Q: The target is a thioredoxin domain-containing protein from Polypedilum vanderplanki, with this sequence: MSDEVFQIHNETEFNDQVLSTKDSVVIGFFAPNCDSCATVNSRTQQVIEDMNGKIHMVKVNIAELSDLSKKYGVTSTPLLAVARNGEVKKKKLSGMTEMDEIQKFIEDSIGKEDE

The starting binder is a nanobody: QVQLQESGGGLVQPGGSLTLSCAASGYTSGIISAGWFRQAPGKENEGVAAINWDTGRATYADSVKGRFTISRDNAKDTVYLRMNSLKPEDTAIYYCASVAYNEERDVWRFYWGQGTQVTVSS

In silico complex, binder last:
């Protein structure tokens, strides 16, 4: 479960891993040499482990994938986004956040999809 | 809101070439990306290629690099996949896909077509 964090290397992989699945995916947009990114990455992995594994995480190095990041509205790091059922949500969680904030963000983002 | 229609599939011998086309219609002004996926018998969907709608920058799966080329006709909302040096392993249903922003739902949404069959005889 925690060993399944996939690093996205290009847009083809992003589309394959994030958009072509019906599963919920948490997307971490991180910069290299960013201590707060490392902290948020670790906290997010722990939250996902606690959520029984039907939600998985991918990560994007924004320095390597700046065009992709800009297209999805990424303006700062660390930044978390959620995709579900072929849709990437506009609402993001930015900055140095705690595990309970991350969990609430994920739950709110994947919550009631019908209505 | 975005409709996609693939064409150009067929039967080809190993080493042969095909070009797939995908016509986009509907809300095409919101498209930010397009690409191709494939599903081989008994396998999961595999991303093949993607193209950035604004810059034209293309990326590919490792399995097709150097053999496949994705492109876009800016005057038409049409995406192409030129496939050279085809192998039996390339046999699959090929789906055109696009990503477009949906303002009503505040999401980037993935769209795909019905697919076109490519068969490389073994």
């Amino acid at each position: 479960m925690s060993d399944e964090v996939f690093q996205i290397h290009n847009e083809t992989e992003f589309n394959d891993q994030v958009l072509s699945t019906k599963d919920s995916v948490v997307i971490g947009f991180f910069a290299p040499n960013c201590d707060s990114c490392a902290t948020v990455n670790s906290r997010t992995q722990q939250v996902i482990e606690d959520m029984n594994g039907k939600i998985h995480m991918v990560k994007v190095n924004i320095a390597e994938l700046s065009d992709l990041s800009k297209k999805y509205g990424v303006t700062s790091t660390p930044l978390l986004a959620v995709a579900r059922n072929g849709e990437v949500k506009k609402k993001k969680l930015s900055g140095m956040t705690e595990m309970d904030e991350i969990q609430k963000f994920i739950e709110d983002s994947i919550g009631k999809e019908d209505e | 809101q975005v409709q996609l229609q693939e064409s150009g599939g067929g039967l080809v011998q190993p080493g042969g070439s095909l070009t797939l086309s995908c016509a986009a219609s509907g809300y095409t002004s919101g498209i930010i990306s397009a690409g191709w996926f494939r599903q081989a018998p008994g396998k999961e969907n595999e991303g093949v290629a993607a193209i950035n709608w604004d810059t034209g920058r293309a990326t590919y799966a490792d399995s097709v690099k150097g053999r496949f080329t994705i492109s876009r006709d800016n005057a038409k909302d049409t995406v192409y996949l030129r496939m050279n040096s085809l192998k039996p392993e390339d046999t699959a249903i090929y789906y055109c896909a696009s990503v477009a922003y949906n303002e009503e739902r505040d999401v980037w949404r993935f769209y795909w077509g019905q697919g076109t069959q490519v068969t490389v005889s073994s």

Where do they meet?

A: The site spans a target helix carrying Glu11, Thr12 and Leu19, another carrying Asp67, Lys71 and Tyr72, and a strand from Glu87 to Lys89, plus neighboring loops. The binder's CDR1, CDR2 and framework face the helices, while CDR3 runs along the strand. Numbering is sequential along each chain, without an antibody scheme. All structures and binding outcomes here are computed rather than measured.

Q: The first trial changes the binder's CDR2 asparagine 52 to arginine. Asn52 only grazes the target's Glu11, Asp67 and Lys71. Does this weaken the predicted interaction?

A: Yes, greatly, and no reliable complex emerges. Arginine may be too long for this spot and would bring positive charge near Lys71.

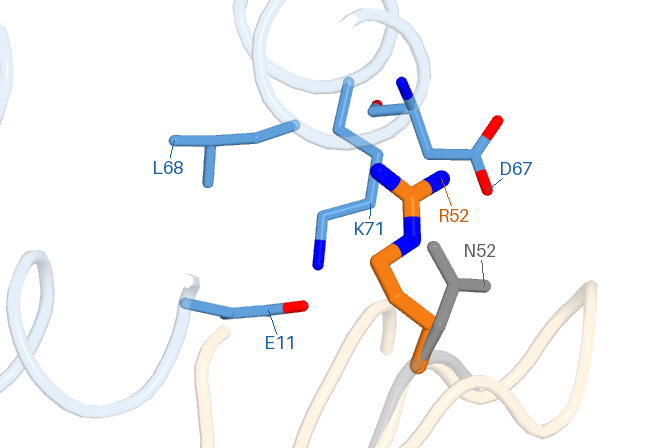
Asparagine 52 to arginine, overlaid on the earlier pose near Glu11, Asp67 and Lys71, with the old side chain gray, the new one orange and target residues blue. Each close-up shows one of several predicted models, with close polar atoms joined by dashes; the text goes by what most predictions agree on, which may be fewer bonds.

Q: Next are serine 33 to threonine in CDR1 and arginine 109 to lysine in CDR3. Ser33 hydrogen-bonds to the target's Glu11, and Arg109 forms a salt bridge with its Glu87. What is the impact on binding strength?

A: Predicted strength decreases. Both interactions survive these conservative substitutions, so the contacts don't explain the decline.

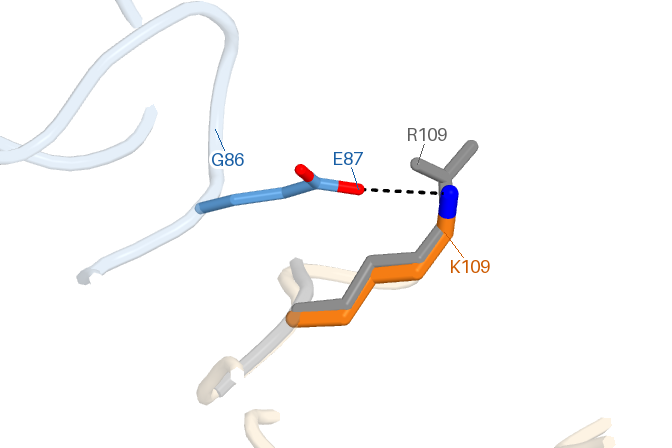
Arginine 109 to lysine beside the target's Gly86 and Glu87.

Q: Take isoleucine 32 to valine with tryptophan 108 to leucine. In CDR1, Ile32 rests on the target's Lys71 and Tyr72, its backbone bonding to Lys71. In CDR3, Trp108 lies against target Tyr72 and Val88 through Lys90, hydrogen-bonding to the backbones of Lys71 and Val88. Gain, loss or wash?

A: A large predicted loss, with no dependable pose. Leucine lacks tryptophan's broad ring and its hydrogen-bond donor, a plausible cause, though the pair cannot be separated here.

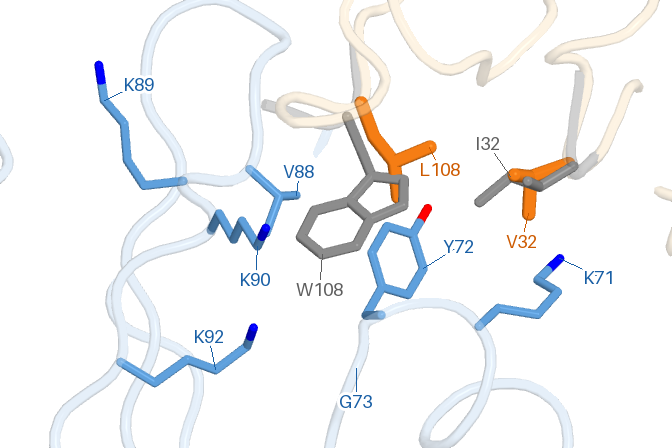
Tryptophan 108 to leucine and isoleucine 32 to valine, overlaid on the earlier pose near the target's Lys71, Tyr72 and Val88.

Q: Now tryptophan 108 to histidine joins phenylalanine 110 to isoleucine. Trp108 spans the target's helix and strand, while Phe110 contacts its Leu19 and Ser20 and shares a backbone hydrogen bond with Gly86. Is the interaction weakened?

A: Yes, severely in the prediction, and the binder's placement becomes uncertain. Histidine's smaller ring may not fill the space, but isoleucine could also contribute.

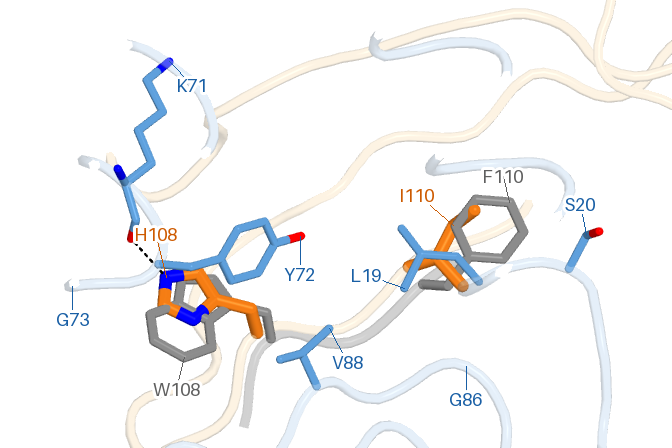
Tryptophan 108 to histidine and phenylalanine 110 to isoleucine near the target's Leu19, Tyr72 and Val88.

Q: In CDR3, Asp106 lies against the target's Lys90, their backbones hydrogen-bonded. How does aspartate 106 to tyrosine affect binding?

A: Predicted strength falls steeply, leaving no trustworthy complex. Tyrosine could make the same backbone bond, so its bulk or the lost negative charge may be responsible.

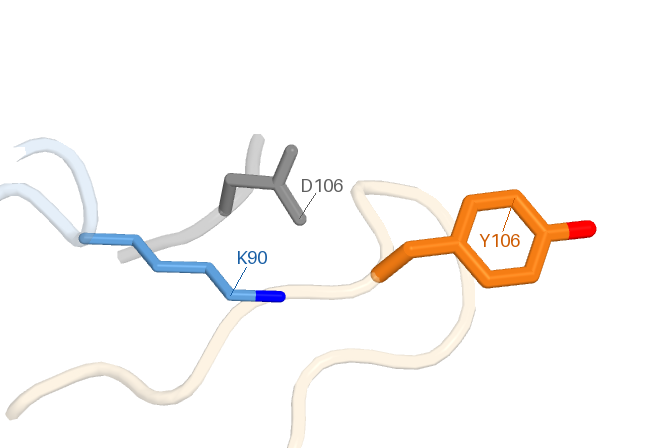
Aspartate 106 to tyrosine, overlaid on the earlier pose beside the target's Lys90.

Q: What about threonine 59 to serine with phenylalanine 110 to tryptophan? In CDR2, Thr59 touches the target's Asn10 and hydrogen-bonds with Thr12, while Phe110 sits by its Leu19. Gain, loss or wash?

A: A predicted wash, so neither is kept. Serine retains the hydroxyl and the bonds to Thr12. Trp110 contacts target Asn15 and Leu19 and bonds to Leu19's backbone, perhaps offsetting the lost Gly86 bond and the lost salt bridge between binder Arg109 and target Glu87.

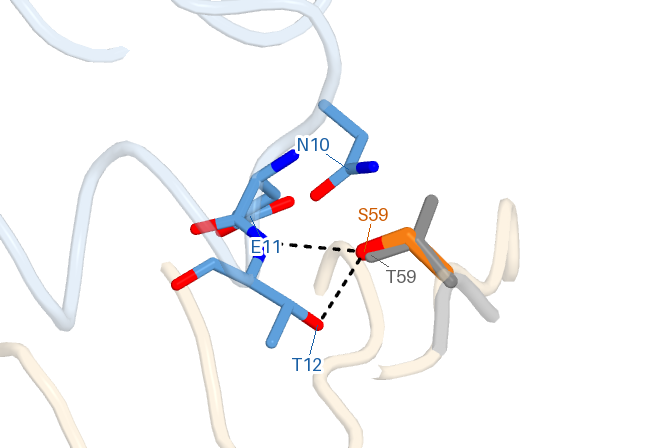
Threonine 59 to serine beside the target's Asn10, Glu11 and Thr12.

Q: This trial pairs asparagine 52 to glycine with tyrosine 101 to threonine in CDR3. Asn52 skims the target's Glu11, Asp67 and Lys71, and Tyr101 just brushes its Lys90. Does the interaction weaken?

A: Yes, it is predicted to weaken drastically, without a credible pose. Such faint contacts don't explain that, though either residue might support its loop's shape.

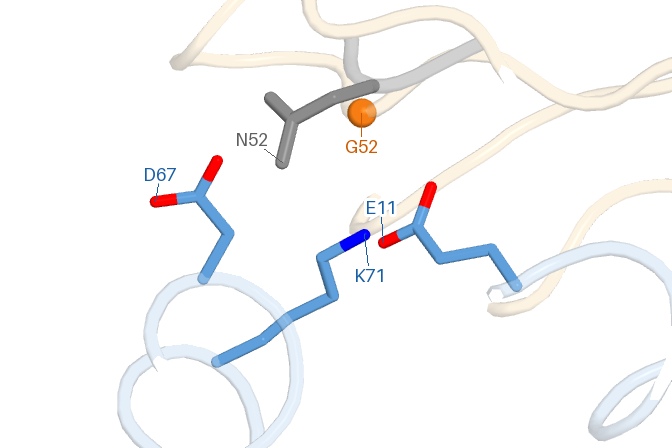
Asparagine 52 to glycine near the target's Glu11, Asp67 and Lys71.

Q: Consider serine 29 to glycine and arginine 57 to serine. Ser29 in CDR1 has no lasting target contact, and Arg57 in CDR2 forms a salt bridge with the target's Asp67. What happens to binding strength?

A: It is predicted to decrease. Neither new residue holds onto the target, and binder Asp106 trades its backbone bond with target Lys90 for a salt bridge. Either substitution could be responsible.

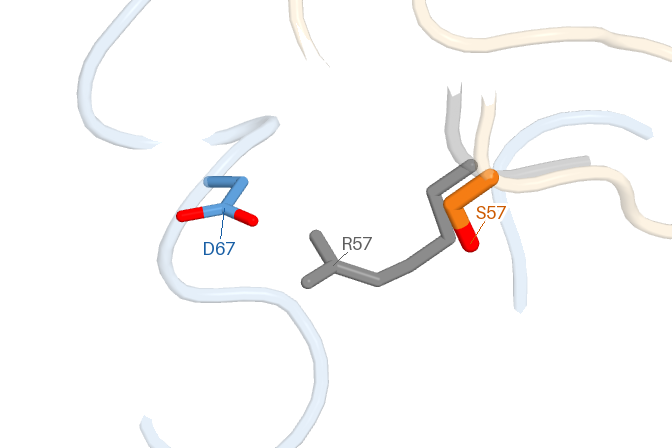
Arginine 57 to serine beside the target's Asp67.

Q: Next, isoleucine 32 to phenylalanine comes with threonine 55 to valine in CDR2. Ile32 leans on the target's Lys71 and Tyr72, and Thr55 hardly reaches its Asp67. Gain, loss or wash?

A: A heavy predicted loss, with no settled placement. The ring may crowd the helix, or valine may suit the acidic neighbor less than a hydroxyl does.

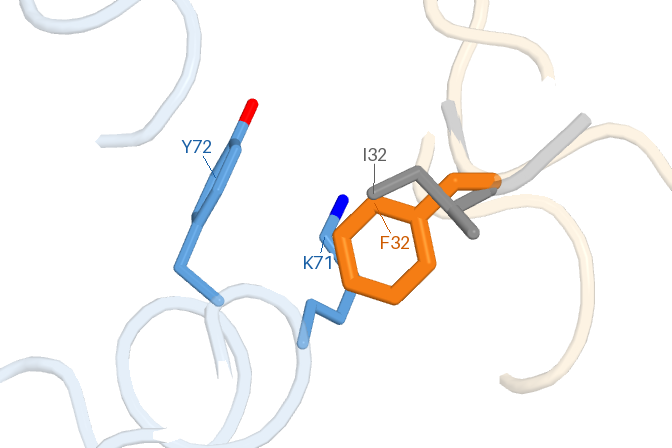
Isoleucine 32 to phenylalanine, overlaid on the earlier pose near the target's Lys71 and Tyr72.

Q: Does asparagine 52 to glycine alone, given Asn52's light contact with the target's Glu11, Asp67 and Lys71, weaken the interaction?

A: Yes, the prediction is far worse and the pose unreliable, even with the binder's Tyr101 intact. Since arginine also fares badly, position 52 seems to need a compact side chain, perhaps to fill space or steady CDR2.

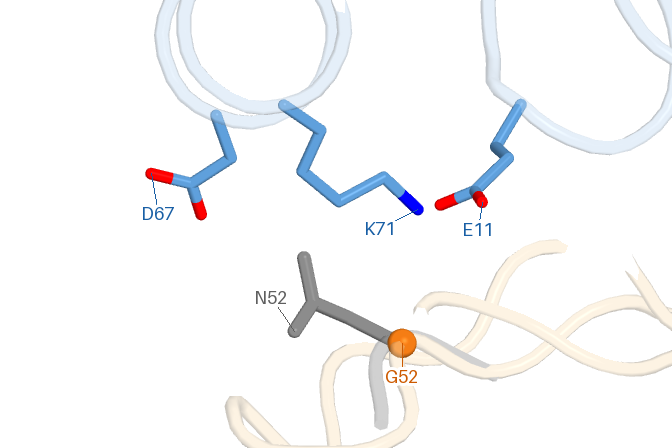
Asparagine 52 to glycine, overlaid on the earlier pose near the target's Glu11, Asp67 and Lys71.

Q: Take arginine 57 to lysine with threonine 59 to histidine. Arg57 pairs with the target's Asp67, and Thr59 bonds to its Thr12. What is the effect on binding?

A: Predicted strength drops sharply, and no convincing complex forms. Lysine keeps the charge, whereas histidine replaces a small hydroxyl-bearing side chain with a ring, making it the likelier, though unproven, cause.

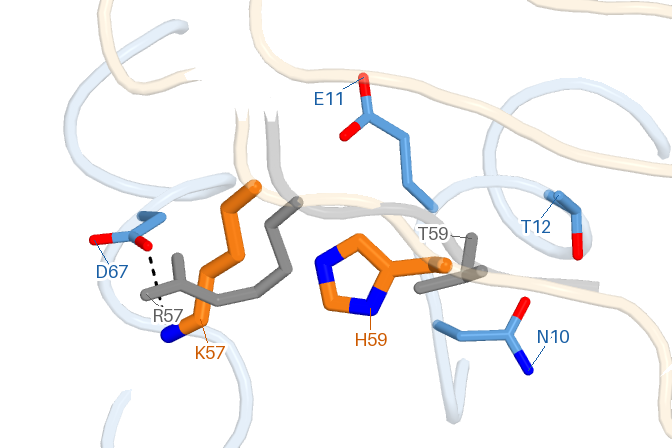
Threonine 59 to histidine and arginine 57 to lysine near the target's Asn10, Thr12 and Asp67.

Q: Arg57 has that salt bridge to the target's Asp67. Is arginine 57 to serine by itself a gain, loss or wash?

A: A predicted wash, and it is not kept. The bridge disappears and serine makes no stable contact, so the bridge appears dispensable. The earlier decline probably involved serine 29 to glycine, alone or in combination.

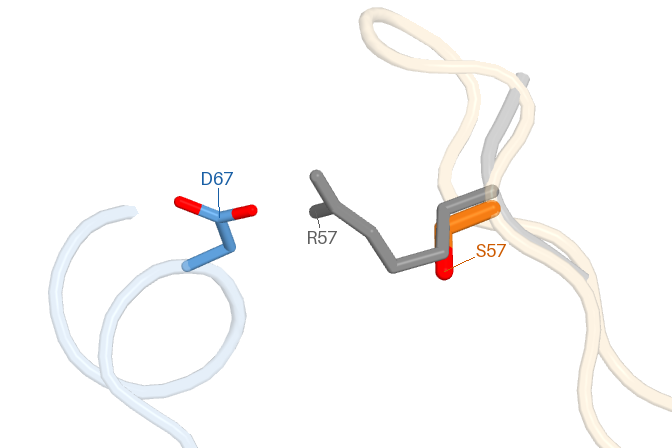
Arginine 57 to serine near the target's Asp67.

Q: Within CDR3, asparagine 102 to aspartate accompanies phenylalanine 110 to leucine. Asn102 has no persistent target contact, while Phe110 meets the target's Leu19, Ser20 and Gly86. Do these weaken the interaction?

A: No, the predicted interaction tightens, and this becomes the best design so far. Leu110 keeps Leu19 and Ser20 but loses Gly86, and Asp102 stays off the target. Binder Val99 shifts from target Tyr72 to Leu19, and binder Asn52 and Arg57 engage target Glu11 as Ser33 lets go. Leucine may fit Leu19 more snugly, but neither substitution can claim sole credit.

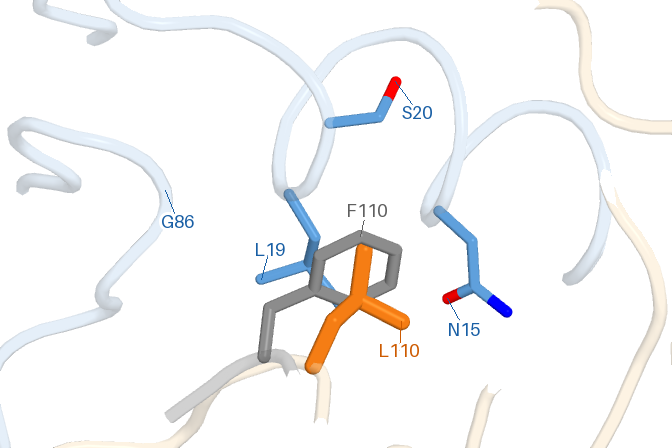
Phenylalanine 110 to leucine near the target's Leu19, Ser20 and Gly86.

Q: In that design, Ile32 contacts the target's Lys71 and Tyr72. What does isoleucine 32 to valine do to binding?

A: Predicted strength increases, making this the best design so far. Val32 touches only Lys71. Binder Thr55 gains a hydrogen bond to target Asp67, while Arg57 loses its bridge to target Glu11. A shorter side chain may let the loops settle better. This also points toward tryptophan 108 to leucine in the earlier paired loss, although the background differs.

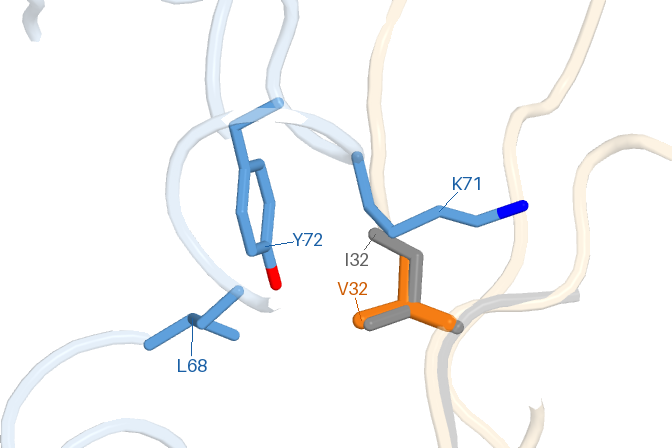
Isoleucine 32 to valine beside the target's Leu68, Lys71 and Tyr72.

Q: Now come arginine 105 to aspartate and aspartate 106 to asparagine in CDR3. Arg105 forms a salt bridge with the target's Glu87, and Asp106 lies along its Lys90. Gain, loss or wash?

A: A major predicted loss, with the pose in doubt. Asp105 would put like charge near Glu87, and Asn106 removes a charge complementary to Lys90. Either could matter.

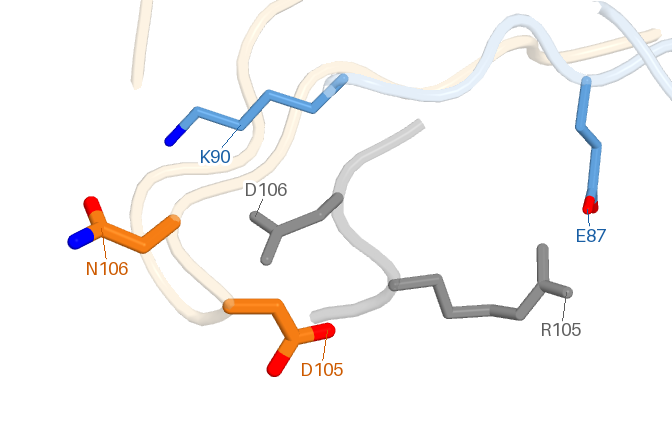
Aspartate 106 to asparagine and arginine 105 to aspartate, overlaid on the earlier pose near the target's Glu87 and Lys90.

Q: Another pair is valine 107 to isoleucine and leucine 110 to phenylalanine. Val107 rests on the target's strand from Glu87 to Lys89, and Leu110 on its Leu19 and Ser20. Is the interaction weakened?

A: Yes, the prediction is much worse, with no reliable arrangement. The starting design accommodates phenylalanine, so isoleucine crowding the strand is a reasonable suspect, as is the combined bulk.

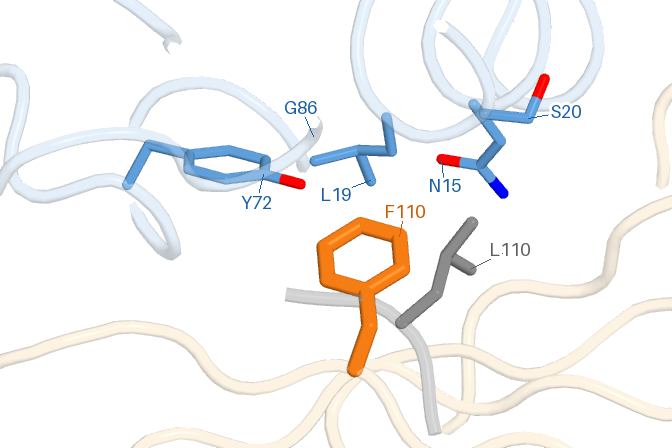
Leucine 110 to phenylalanine, overlaid on the earlier pose near the target's Leu19, Ser20 and Tyr72.

Q: Thr59 touches the target's Asn10 and hydrogen-bonds with Thr12. What is the impact of threonine 59 to valine?

A: Predicted strength decreases greatly. Val59 still lies against target Asn10 through Thr12, but the hydrogen bonds vanish, as does binder Ala50's backbone bond to Thr12. Valine resembles threonine in shape, and serine was tolerated, so the hydroxyl appears to be what counts.

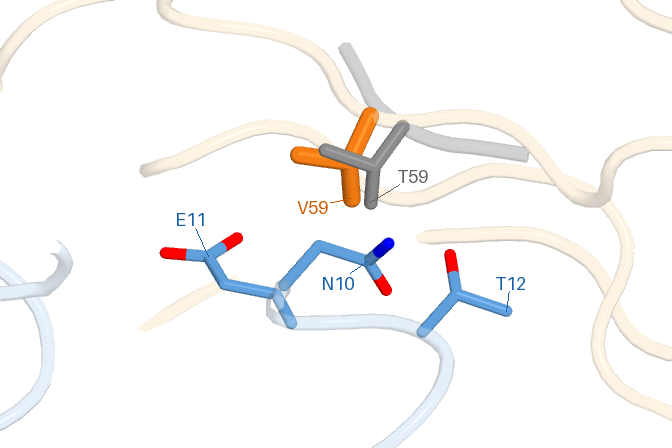
Threonine 59 to valine beside the target's Asn10, Glu11 and Thr12.

Q: Consider isoleucine 31 to threonine in CDR1 with asparagine 52 to aspartate. At this stage, Ile31's backbone bonds to the target's Lys71, and Asn52 hydrogen-bonds to its Glu11. Gain, loss or wash?

A: A predicted gain, giving a new best design so far. Asp52 forms a salt bridge with Lys71, although it sits near the like-charged Glu11. Thr31 makes no regular contact, binder Val32 takes over the backbone bond to Lys71, and Thr55 loses its bond to target Asp67. Aspartate plausibly adds useful charge while preserving asparagine's size, but its contribution isn't isolated.

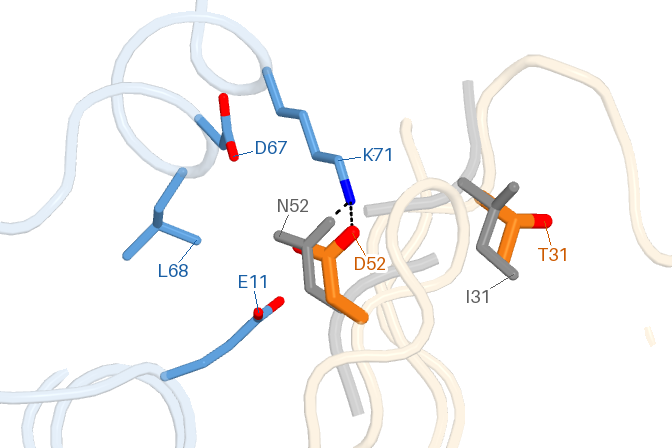
Asparagine 52 to aspartate and isoleucine 31 to threonine near the target's Glu11, Asp67 and Lys71.

Q: Arg105 pairs with the target's Glu87, and Leu110 contacts its Leu19 and Ser20. Does arginine 105 to lysine with leucine 110 to glutamate weaken the interaction?

A: Yes, the predicted weakening is large, and no pose is dependable. Lysine preserves the charge, so glutamate against the nonpolar Leu19 seems the likelier cause, though both changed together.

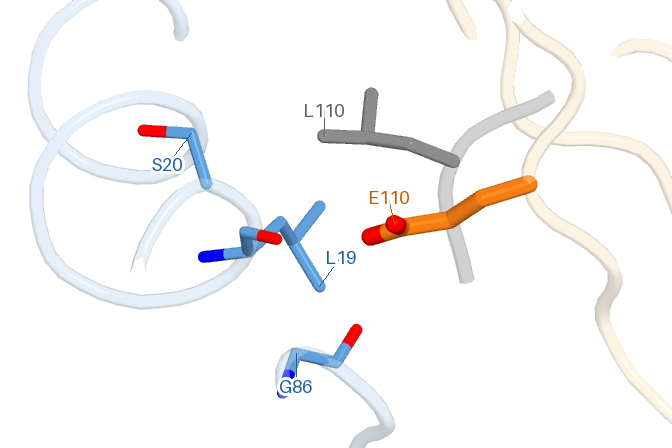
Leucine 110 to glutamate, overlaid on the earlier pose near the target's Leu19, Ser20 and Gly86.

Q: Which design is best overall?

A: The one carrying Thr31, Val32, Asp52, Asp102 and Leu110. It is predicted to bind far better than the start, with a confidently modeled interface. Its sequence is: QVQLQESGGGLVQPGGSLTLSCAASGYTSGTVSAGWFRQAPGKENEGVAAIDWDTGRATYADSVKGRFTISRDNAKDTVYLRMNSLKPEDTAIYYCASVAYDEERDVWRLYWGQGTQVTVSS

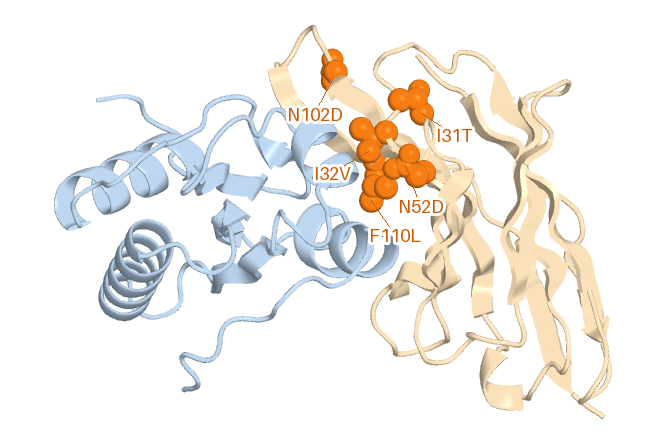
The whole final complex, with the target pale blue, the binder pale orange and side chains that differ from the start as orange spheres.

Q: What does this target want from a binder?

A: The predictions favor a small hydroxyl-bearing residue at binder position 59, facing target Thr12. Near target Lys71, they favor valine at 32 and a compact polar residue at 52, with aspartate in the best design. Along the target's strand, they favor keeping the binder's Arg105, Asp106, Val107 and Trp108, although most of that evidence comes from paired substitutions. Position 110 suits a nonpolar side chain, such as leucine, against target Leu19. The salt bridge from binder Arg57 appears optional.

The clearest predicted things to avoid are arginine or glycine at 52, valine at 59 and tyrosine at 106. Paired trials also caution against a ring at 32 or 59, a smaller residue at 108, and negative charge at 105 or 110.